A tryptophan in a loop of the clostridial protein GrdX marked the site addressed by this 63-residue minibinder. Beside it lay a helix bearing hydrophobic and charged side chains, and a second, largely polar loop. Nothing was tested at the bench: all structures and effects on binding were computed predictions.

Target sequence: MPADTLIGKEGRTLNKLYTLITNNELVKERYGAYGKVLNVEYLEDAGCLDVLIKARDAIHGGSRLETHPMAGSIKPNQNPYKTVMISDGKVDPEEFQEFITVMENSIMTCRKFLMEKPLPEWDEKLKKDFRYIDQSLIESAVSRI

Starting binder: MKEKLKELLEKKPELIIFKFLYENYNIEDLSEKTIEGLKEIIYDMYEDGEIDDEEFEILMKFL

Computed backbone of the complex, before any changes:
């Protein structure tokens, strides 16, 4: 018998692909060539809501939610940038319900804040700082892959 | 004073945008709309109870 115990480990390790869904060009620049375990899906000309909807749809397609989409204390009508990490890891029915509930609540919250008050008209230097803040938040999750 | 602002910005990670401002920019170089947006963040935090009266005044005085 070949090393079938290693097949189980290697199959689990080699088959898990993580994806960053983001409208943040700094995340694309930082992680776009990270390696085979991490893919970046960059949404050009998109808002935070577009990122959340893309992630929700991917979860309906079987993806695993790896980060909370509303992490951090900055509101969706303040920071223009959003990054969500998903993966192709296995999802049982209870996890699926949890992920969908989190995503639907996140989308509802995002819509609510944007309806109350639109994003400020930030100077470009502030947008650059917000891109860094968003990238720094996701770095913690990436470092744990 | 400046020491109180620096201490506040190191204590609360949710104030990171103000930390970048403190470290890198002159406030007078920012647009009126950007200053308005920053004040909105401060008001929201105060109304949510995330900062107290003294912290609110420190941040508003910074702007």
């Amino acid at each position: 018998m070949p090393a079938d115990t290693l097949i189980g480990k290697e199959g689990r390790t080699l088959n898990k692909l993580y994806t960053l869904i983001t409208n943040n060009e700094l995340v694309k620049e930082r992680y776009g060539a990270y390696g085979k375990v991490l893919n970046v899906e960059y949404l050009e000309d998109a808002g935070c809501l577009d990122v959340l909807i893309k992630a929700r749809d991917a979860i309906h397609g079987g993806s695993r939610l790896e980060t909370h989409p509303m992490a951090g204390s900055i509101k969706p009508n303040q920071n223009p940038y959003k990054t969500v990490m998903i993966s192709d890891g296995k999802v049982d029915p209870e996890e699926f319900q949890e992920f969908i509930t989190v995503m639907e609540n996140s989308i509802m919250t995002c819509r609510k804040f944007l309806m109350e008050k639109p994003l400020p008209e930030w100077d470009e230097k502030l947008k650059k700082d917000f891109r860094y803040i968003d990238q720094s938040l996701i770095e913690s999750a990436v470092s744990r892959i | 004073m400046k020491e109180k602002l620096k201490e506040l910005l190191e204590k609360k990670p949710e104030l990171i945008i103000f930390k970048f401002l403190y470290e890198n920019y002159n406030i007078e170089d920012l647009s009126e709309k950007t200053i308005e947006g920053l004040k909105e963040i401060i008001y929201d935090m105060y109304e949510d109870g995330e900062i107290d009266d003294e912290e609110f005044e420190i941040l508003m005085k910074f702007l």

The binder's second helix lay against target Leu126, Asp129, Phe130, Tyr132 and Ile133, while its third ran past target Trp122 toward Gln78 and Lys75. Each step mutated the incumbent, the best design so far.

Step 1 paired Ser31Arg with Lys33His and was predicted to impair binding severely. Binder Ser31, in the loop between those helices, had hydrogen-bonded to target Asp123 through both backbone and side chain, and binder Lys33 had formed a salt bridge with target Glu121. The variant could not be placed reliably, so its contacts were unknown.

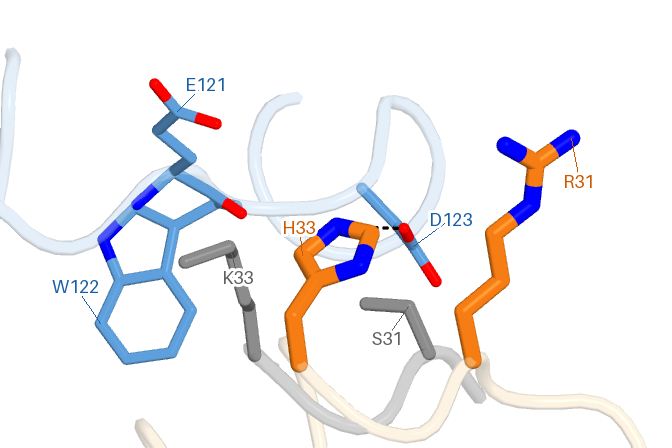
Ser31Arg and Lys33His near target Glu121, Trp122 and Asp123, with old side chains gray, new ones orange and target residues blue. Throughout, dashed lines are the polar contacts of just the one model drawn; the text counts only contacts that most of the models share.

Step 2, Gly37Lys with Glu40Phe, scored far below the incumbent. In the binder's third helix, Gly37 had just grazed target Pro120 and Trp122, and Glu40 had grazed target Lys117 and Pro120. No dependable complex emerged, perhaps because the larger side chains crowded the target loop.

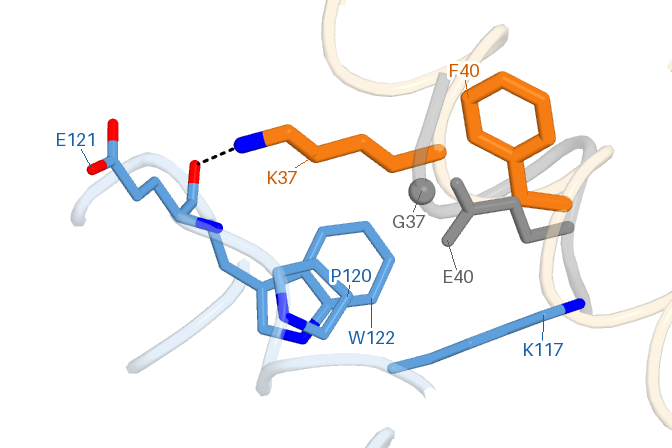
Gly37Lys and Glu40Phe near target Lys117, Pro120, Glu121 and Trp122.

In step 3, Ile16Val and Ser31Arg were expected to hurt badly. Binder position 16 lost its packing on target Ile133, and position 31 its hydrogen bonds to target Asp123. The binder shifted, and its Tyr25, Leu30 and Thr34 lost packing along the target helix. This second setback involving Arg31 suggested that the serine mattered, although it was never mutated alone.

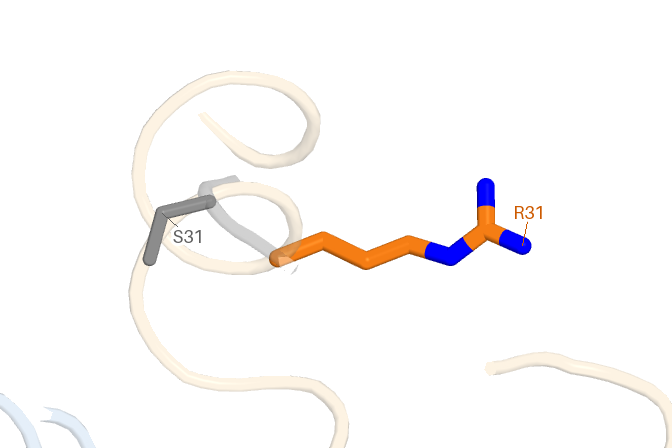
Ser31Arg, with the old binder laid onto the new pose and no target residue near enough to draw.

Step 4 combined Lys33Asn and Gly37Val, which were predicted to weaken binding greatly. With no credible placement, there were no new contacts to inspect. Asparagine lacked the charge to pair with target Glu121, and branched valine may have fitted poorly against target Pro120 and Trp122.

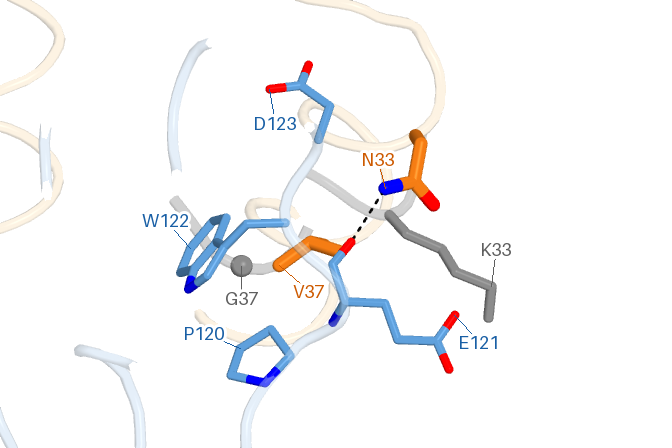
Lys33Asn and Gly37Val near target Pro120, Glu121, Trp122 and Asp123.

Ile17Arg and Ile41Ala, in step 5, were predicted to be very damaging. Binder Ile17 had rested on target Leu126 and Phe130, and binder Ile41 on target Gln78 and Trp122. The variant's position was uncertain, but either a charge in a hydrophobic patch or reduced cover for the tryptophan could have been responsible.

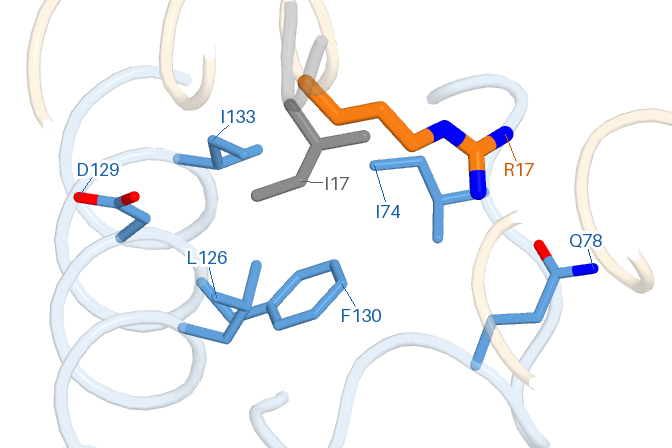
Ile17Arg, laid onto the earlier design's pose, among target Ile74, Gln78, Leu126, Asp129, Phe130 and Ile133.

Step 6 introduced Thr34Gln and Asp48Val and scored far below the incumbent. Binder Thr34 had nestled among target Trp122, Asp123 and Leu126, hydrogen-bonding to the aspartate's backbone and side chain. Farther along the third helix, Asp48 had paired with target Lys75. No trustworthy pose resulted; glutamine was possibly too long for the niche, and valine could not form a salt bridge.

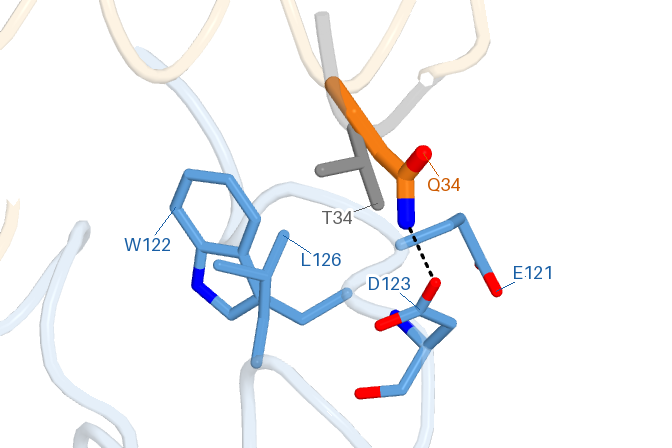
Thr34Gln near target Glu121, Trp122, Asp123 and Leu126.

Step 7, Glu14Ile with Thr34Ser, was predicted to improve binding. In a binder loop, Ile14 packed against target Ser73, which the glutamate had only brushed. Binder Ser34 gave up threonine's packing but kept the hydrogen bonds to target Asp123, suggesting that the hydroxyl was the important feature. Neither mutation could be credited alone, and both entered the incumbent.

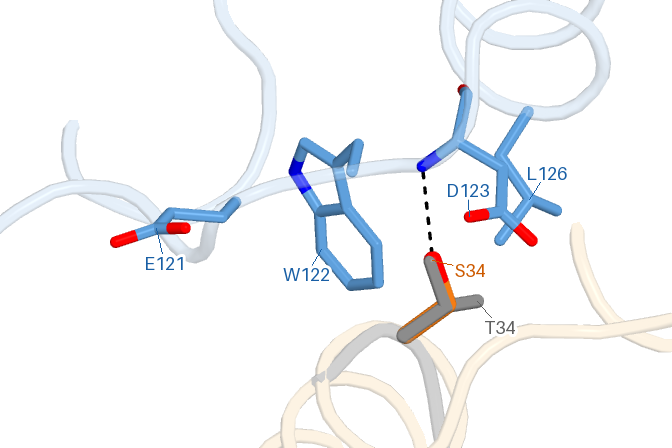
Thr34Ser near target Glu121, Trp122, Asp123 and Leu126.

In step 8, Phe20Thr and Ile41Ser were predicted to impair binding sharply. Phe20, in the binder's second helix, had spanned target Asp129, Tyr132 and Ile133, whereas threonine reached only Asp129. Binder Ser41 still touched target Gln78 but lost Trp122, and binder Asp44 lost its hydrogen bond to that glutamine. Reduced hydrophobic contact was the likely cost.

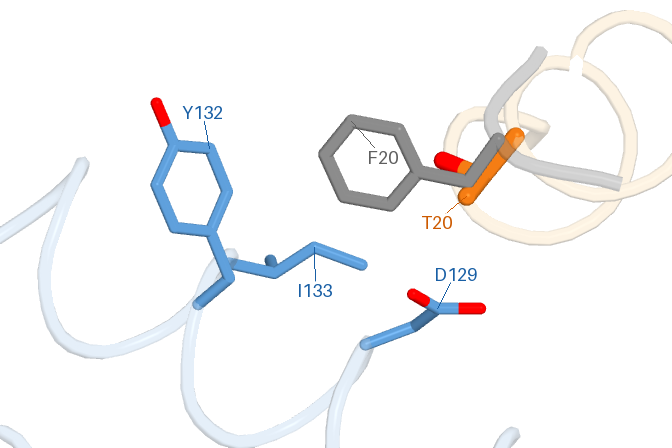
Phe20Thr near target Asp129, Tyr132 and Ile133.

Step 9 brought Lys33Thr and Gly37Ala, which scored about level with the incumbent. Binder Thr33 stayed against target Glu121 without the salt bridge, while Ala37 settled onto target Pro120 and Trp122. A loss and a gain may have cancelled, or both may have been minor. Neither mutation was kept.

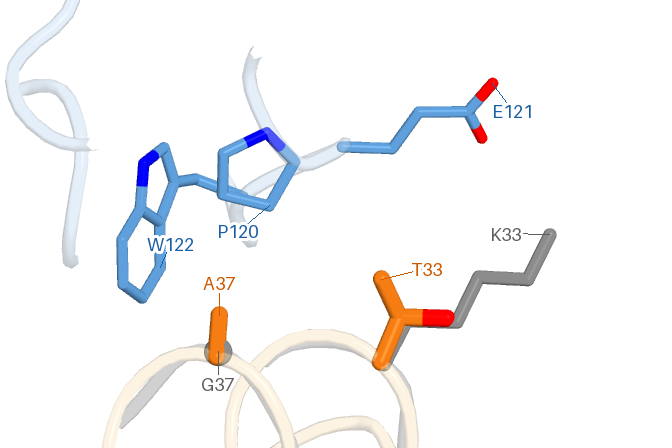
Lys33Thr and Gly37Ala near target Pro120, Glu121 and Trp122.

Tyr25Gln and Leu30Phe, in step 10, were expected to hurt. From the binder's connecting loop, Tyr25 had packed against and hydrogen-bonded to target Lys125 and Asp129; glutamine made no lasting contact. Binder Phe30 added target Asp123 to leucine's contacts with Lys125 and Leu126. Elsewhere, binder Leu38 gained target Leu126 and binder Phe20 lost target Ile133. The added packing apparently did not repay the losses.

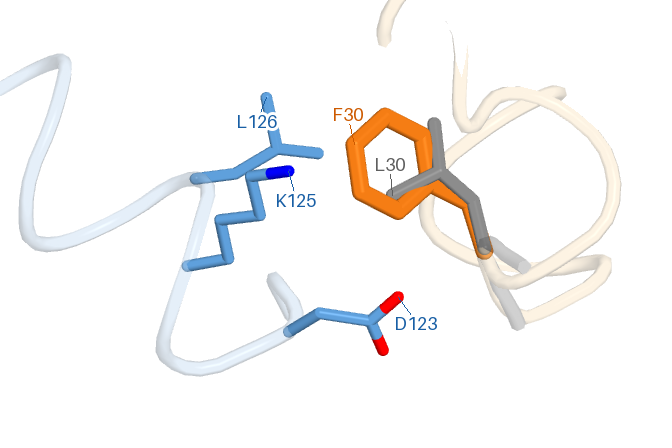
Leu30Phe near target Asp123, Lys125 and Leu126.

Step 11, Ile14Val with Glu32Lys, was predicted to be tolerated, with no clear gain. Valine met target Ser73 as isoleucine had, and binder position 32 stayed out of steady contact with either charge. The incumbent stood.

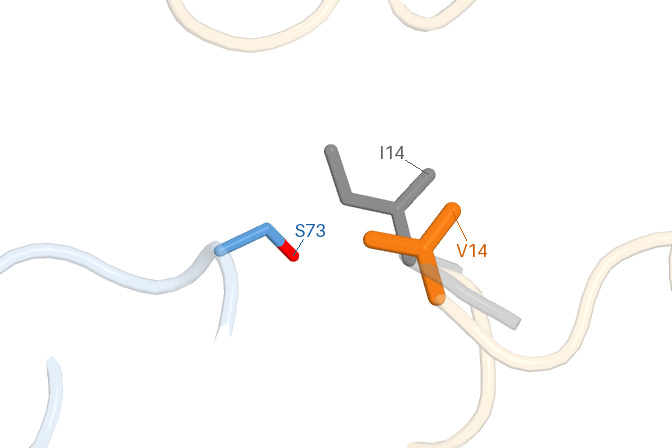
Ile14Val near target Ser73.

In step 12, Met45Phe and Phe62Tyr were predicted to be advantageous. Phe45, in the binder's third helix, reached target Ser73, where methionine had made no stable contact, although binder Leu21 lost its packing on target Leu126. Position 62, in the binder's fourth helix, remained off the interface. That made Phe45 the likelier cause, though it was not isolated. Both were carried forward.

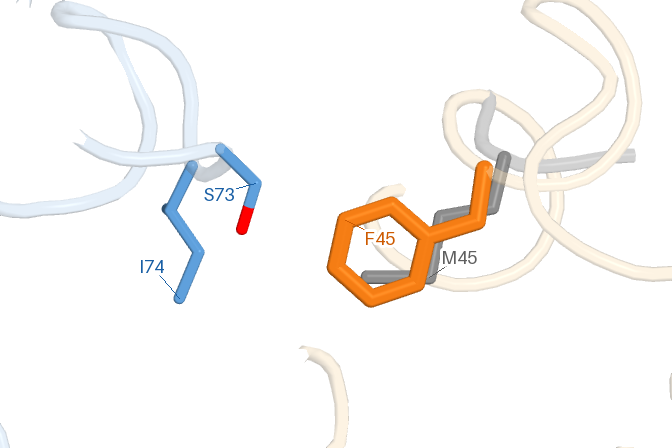
Met45Phe near target Ser73 and Ile74.

Step 13 paired Leu30Arg with Ile41Ser and scored far below the incumbent. Binder Arg30 kept its packing and added a salt bridge to target Asp129, and binder Ile16, Ile17 and Asp29 also gained contacts. However, Ser41 traded packing on target Trp122 and Gln78 for a hydrogen bond to Gln78. Binder Asp44 lost its own bond to that glutamine, and binder Tyr25 let go of target Lys125. Uncovering the tryptophan may again have been costly.

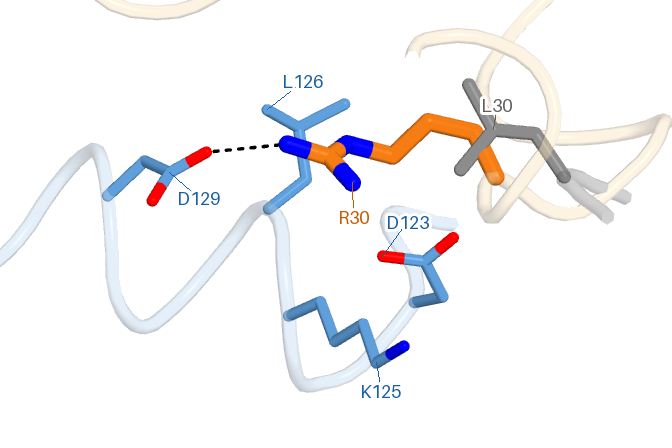
Leu30Arg near target Asp123, Lys125, Leu126 and Asp129.

Asp44His and Phe45Ser, in step 14, were predicted to weaken binding. Binder His44 retained a hydrogen bond to target Gln78 but lost the aspartate's packing and salt bridge with target Lys75. Binder Ser45 no longer held target Ser73, probably because it was too short.

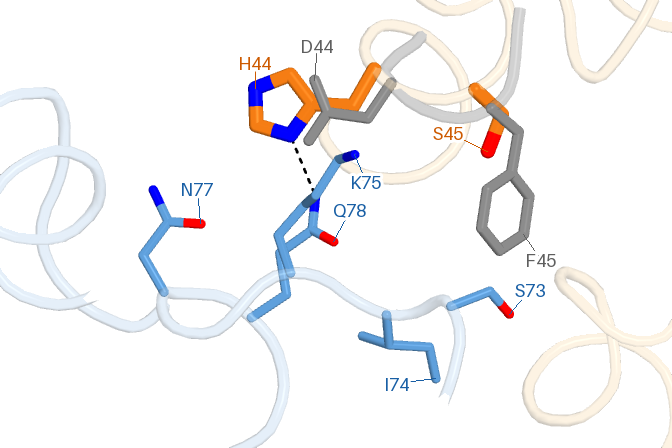
Asp44His and Phe45Ser near target Ser73, Ile74, Lys75, Asn77 and Gln78.

Step 15, Phe20Leu with Asp44Gln, was predicted to strengthen binding. Binder Leu20 preserved the contacts with target Asp129, Tyr132 and Ile133, so a ring seemed unnecessary there. Binder Gln44 lay against target Lys75 without the salt bridge or the bond to Gln78, and binder Phe45 gained target Ile74. The contacts did not fully explain the gain. Both mutations joined the incumbent.

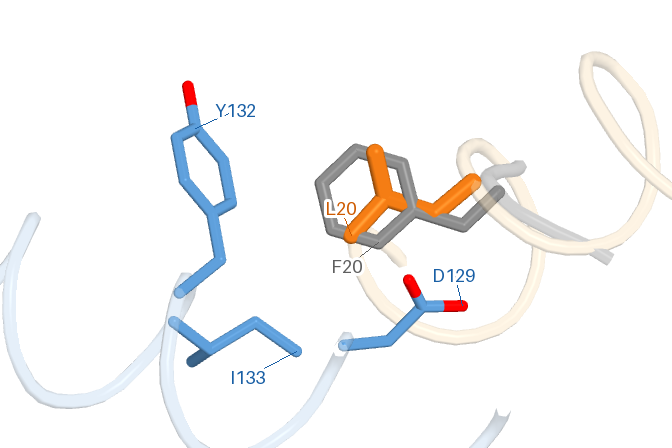
Phe20Leu near target Asp129, Tyr132 and Ile133.

In step 16, Leu21Asn and Asp29Lys scored below the incumbent. Before and after, binder position 21 only skimmed target Leu126 and Asp129, and position 29 target Asp123 and Lys125, so contacts offered no explanation. Asparagine may have destabilized the binder's second helix, or the new lysine may have repelled target Lys125.

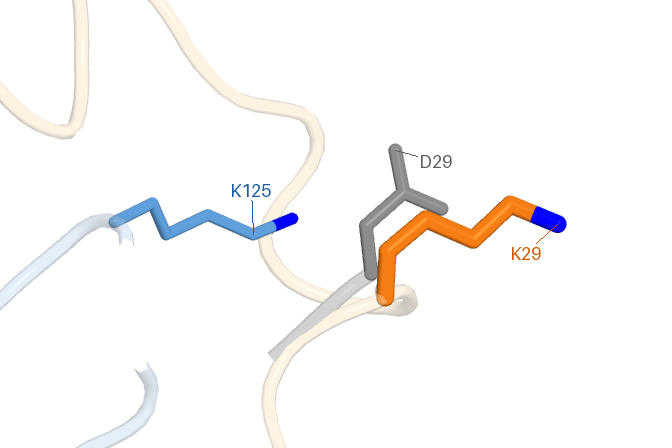
Asp29Lys near target Lys125.

The best design came from step 15 and scored far above the start. It carried Glu14Ile, Phe20Leu, Thr34Ser, Asp44Gln, Met45Phe and Phe62Tyr, and its interface was predicted with confidence.

Final binder: MKEKLKELLEKKPILIIFKLLYENYNIEDLSEKSIEGLKEIIYQFYEDGEIDDEEFEILMKYL

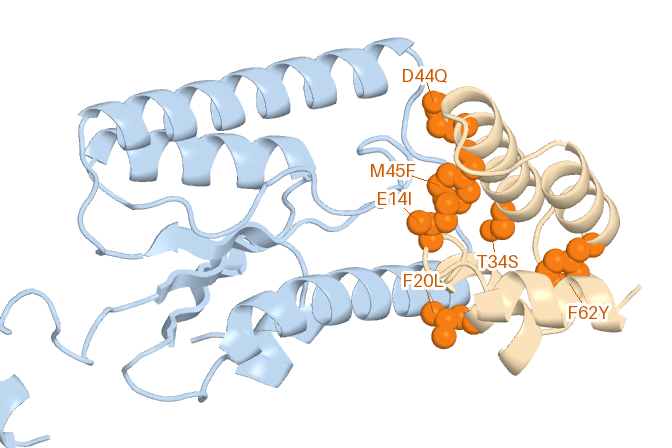
The final complex, with the target pale blue, the binder pale orange and side chains that differ from the start as orange spheres.

The predictions favored hydrophobic cover across the site, though paired mutations left each position's role an inference. Binder Leu38 and Ile41 covered target Trp122, while Ile16, Ile17 and Leu20 met the target helix. Against target Ser73, the preferred designs placed isoleucine or valine at binder position 14 and phenylalanine at 45. Their polar anchors were small hydroxyl side chains at 31 and 34 for target Asp123, tyrosine at 25 for target Asp129, and aspartate at 48 for target Lys75. Salt bridges from binder positions 33 and 44 appeared dispensable. The predictions argued against small side chains at 41 or 45, threonine at 20, arginine at 17 or 31, glutamine at 25 or 34, and residues larger than alanine at 37.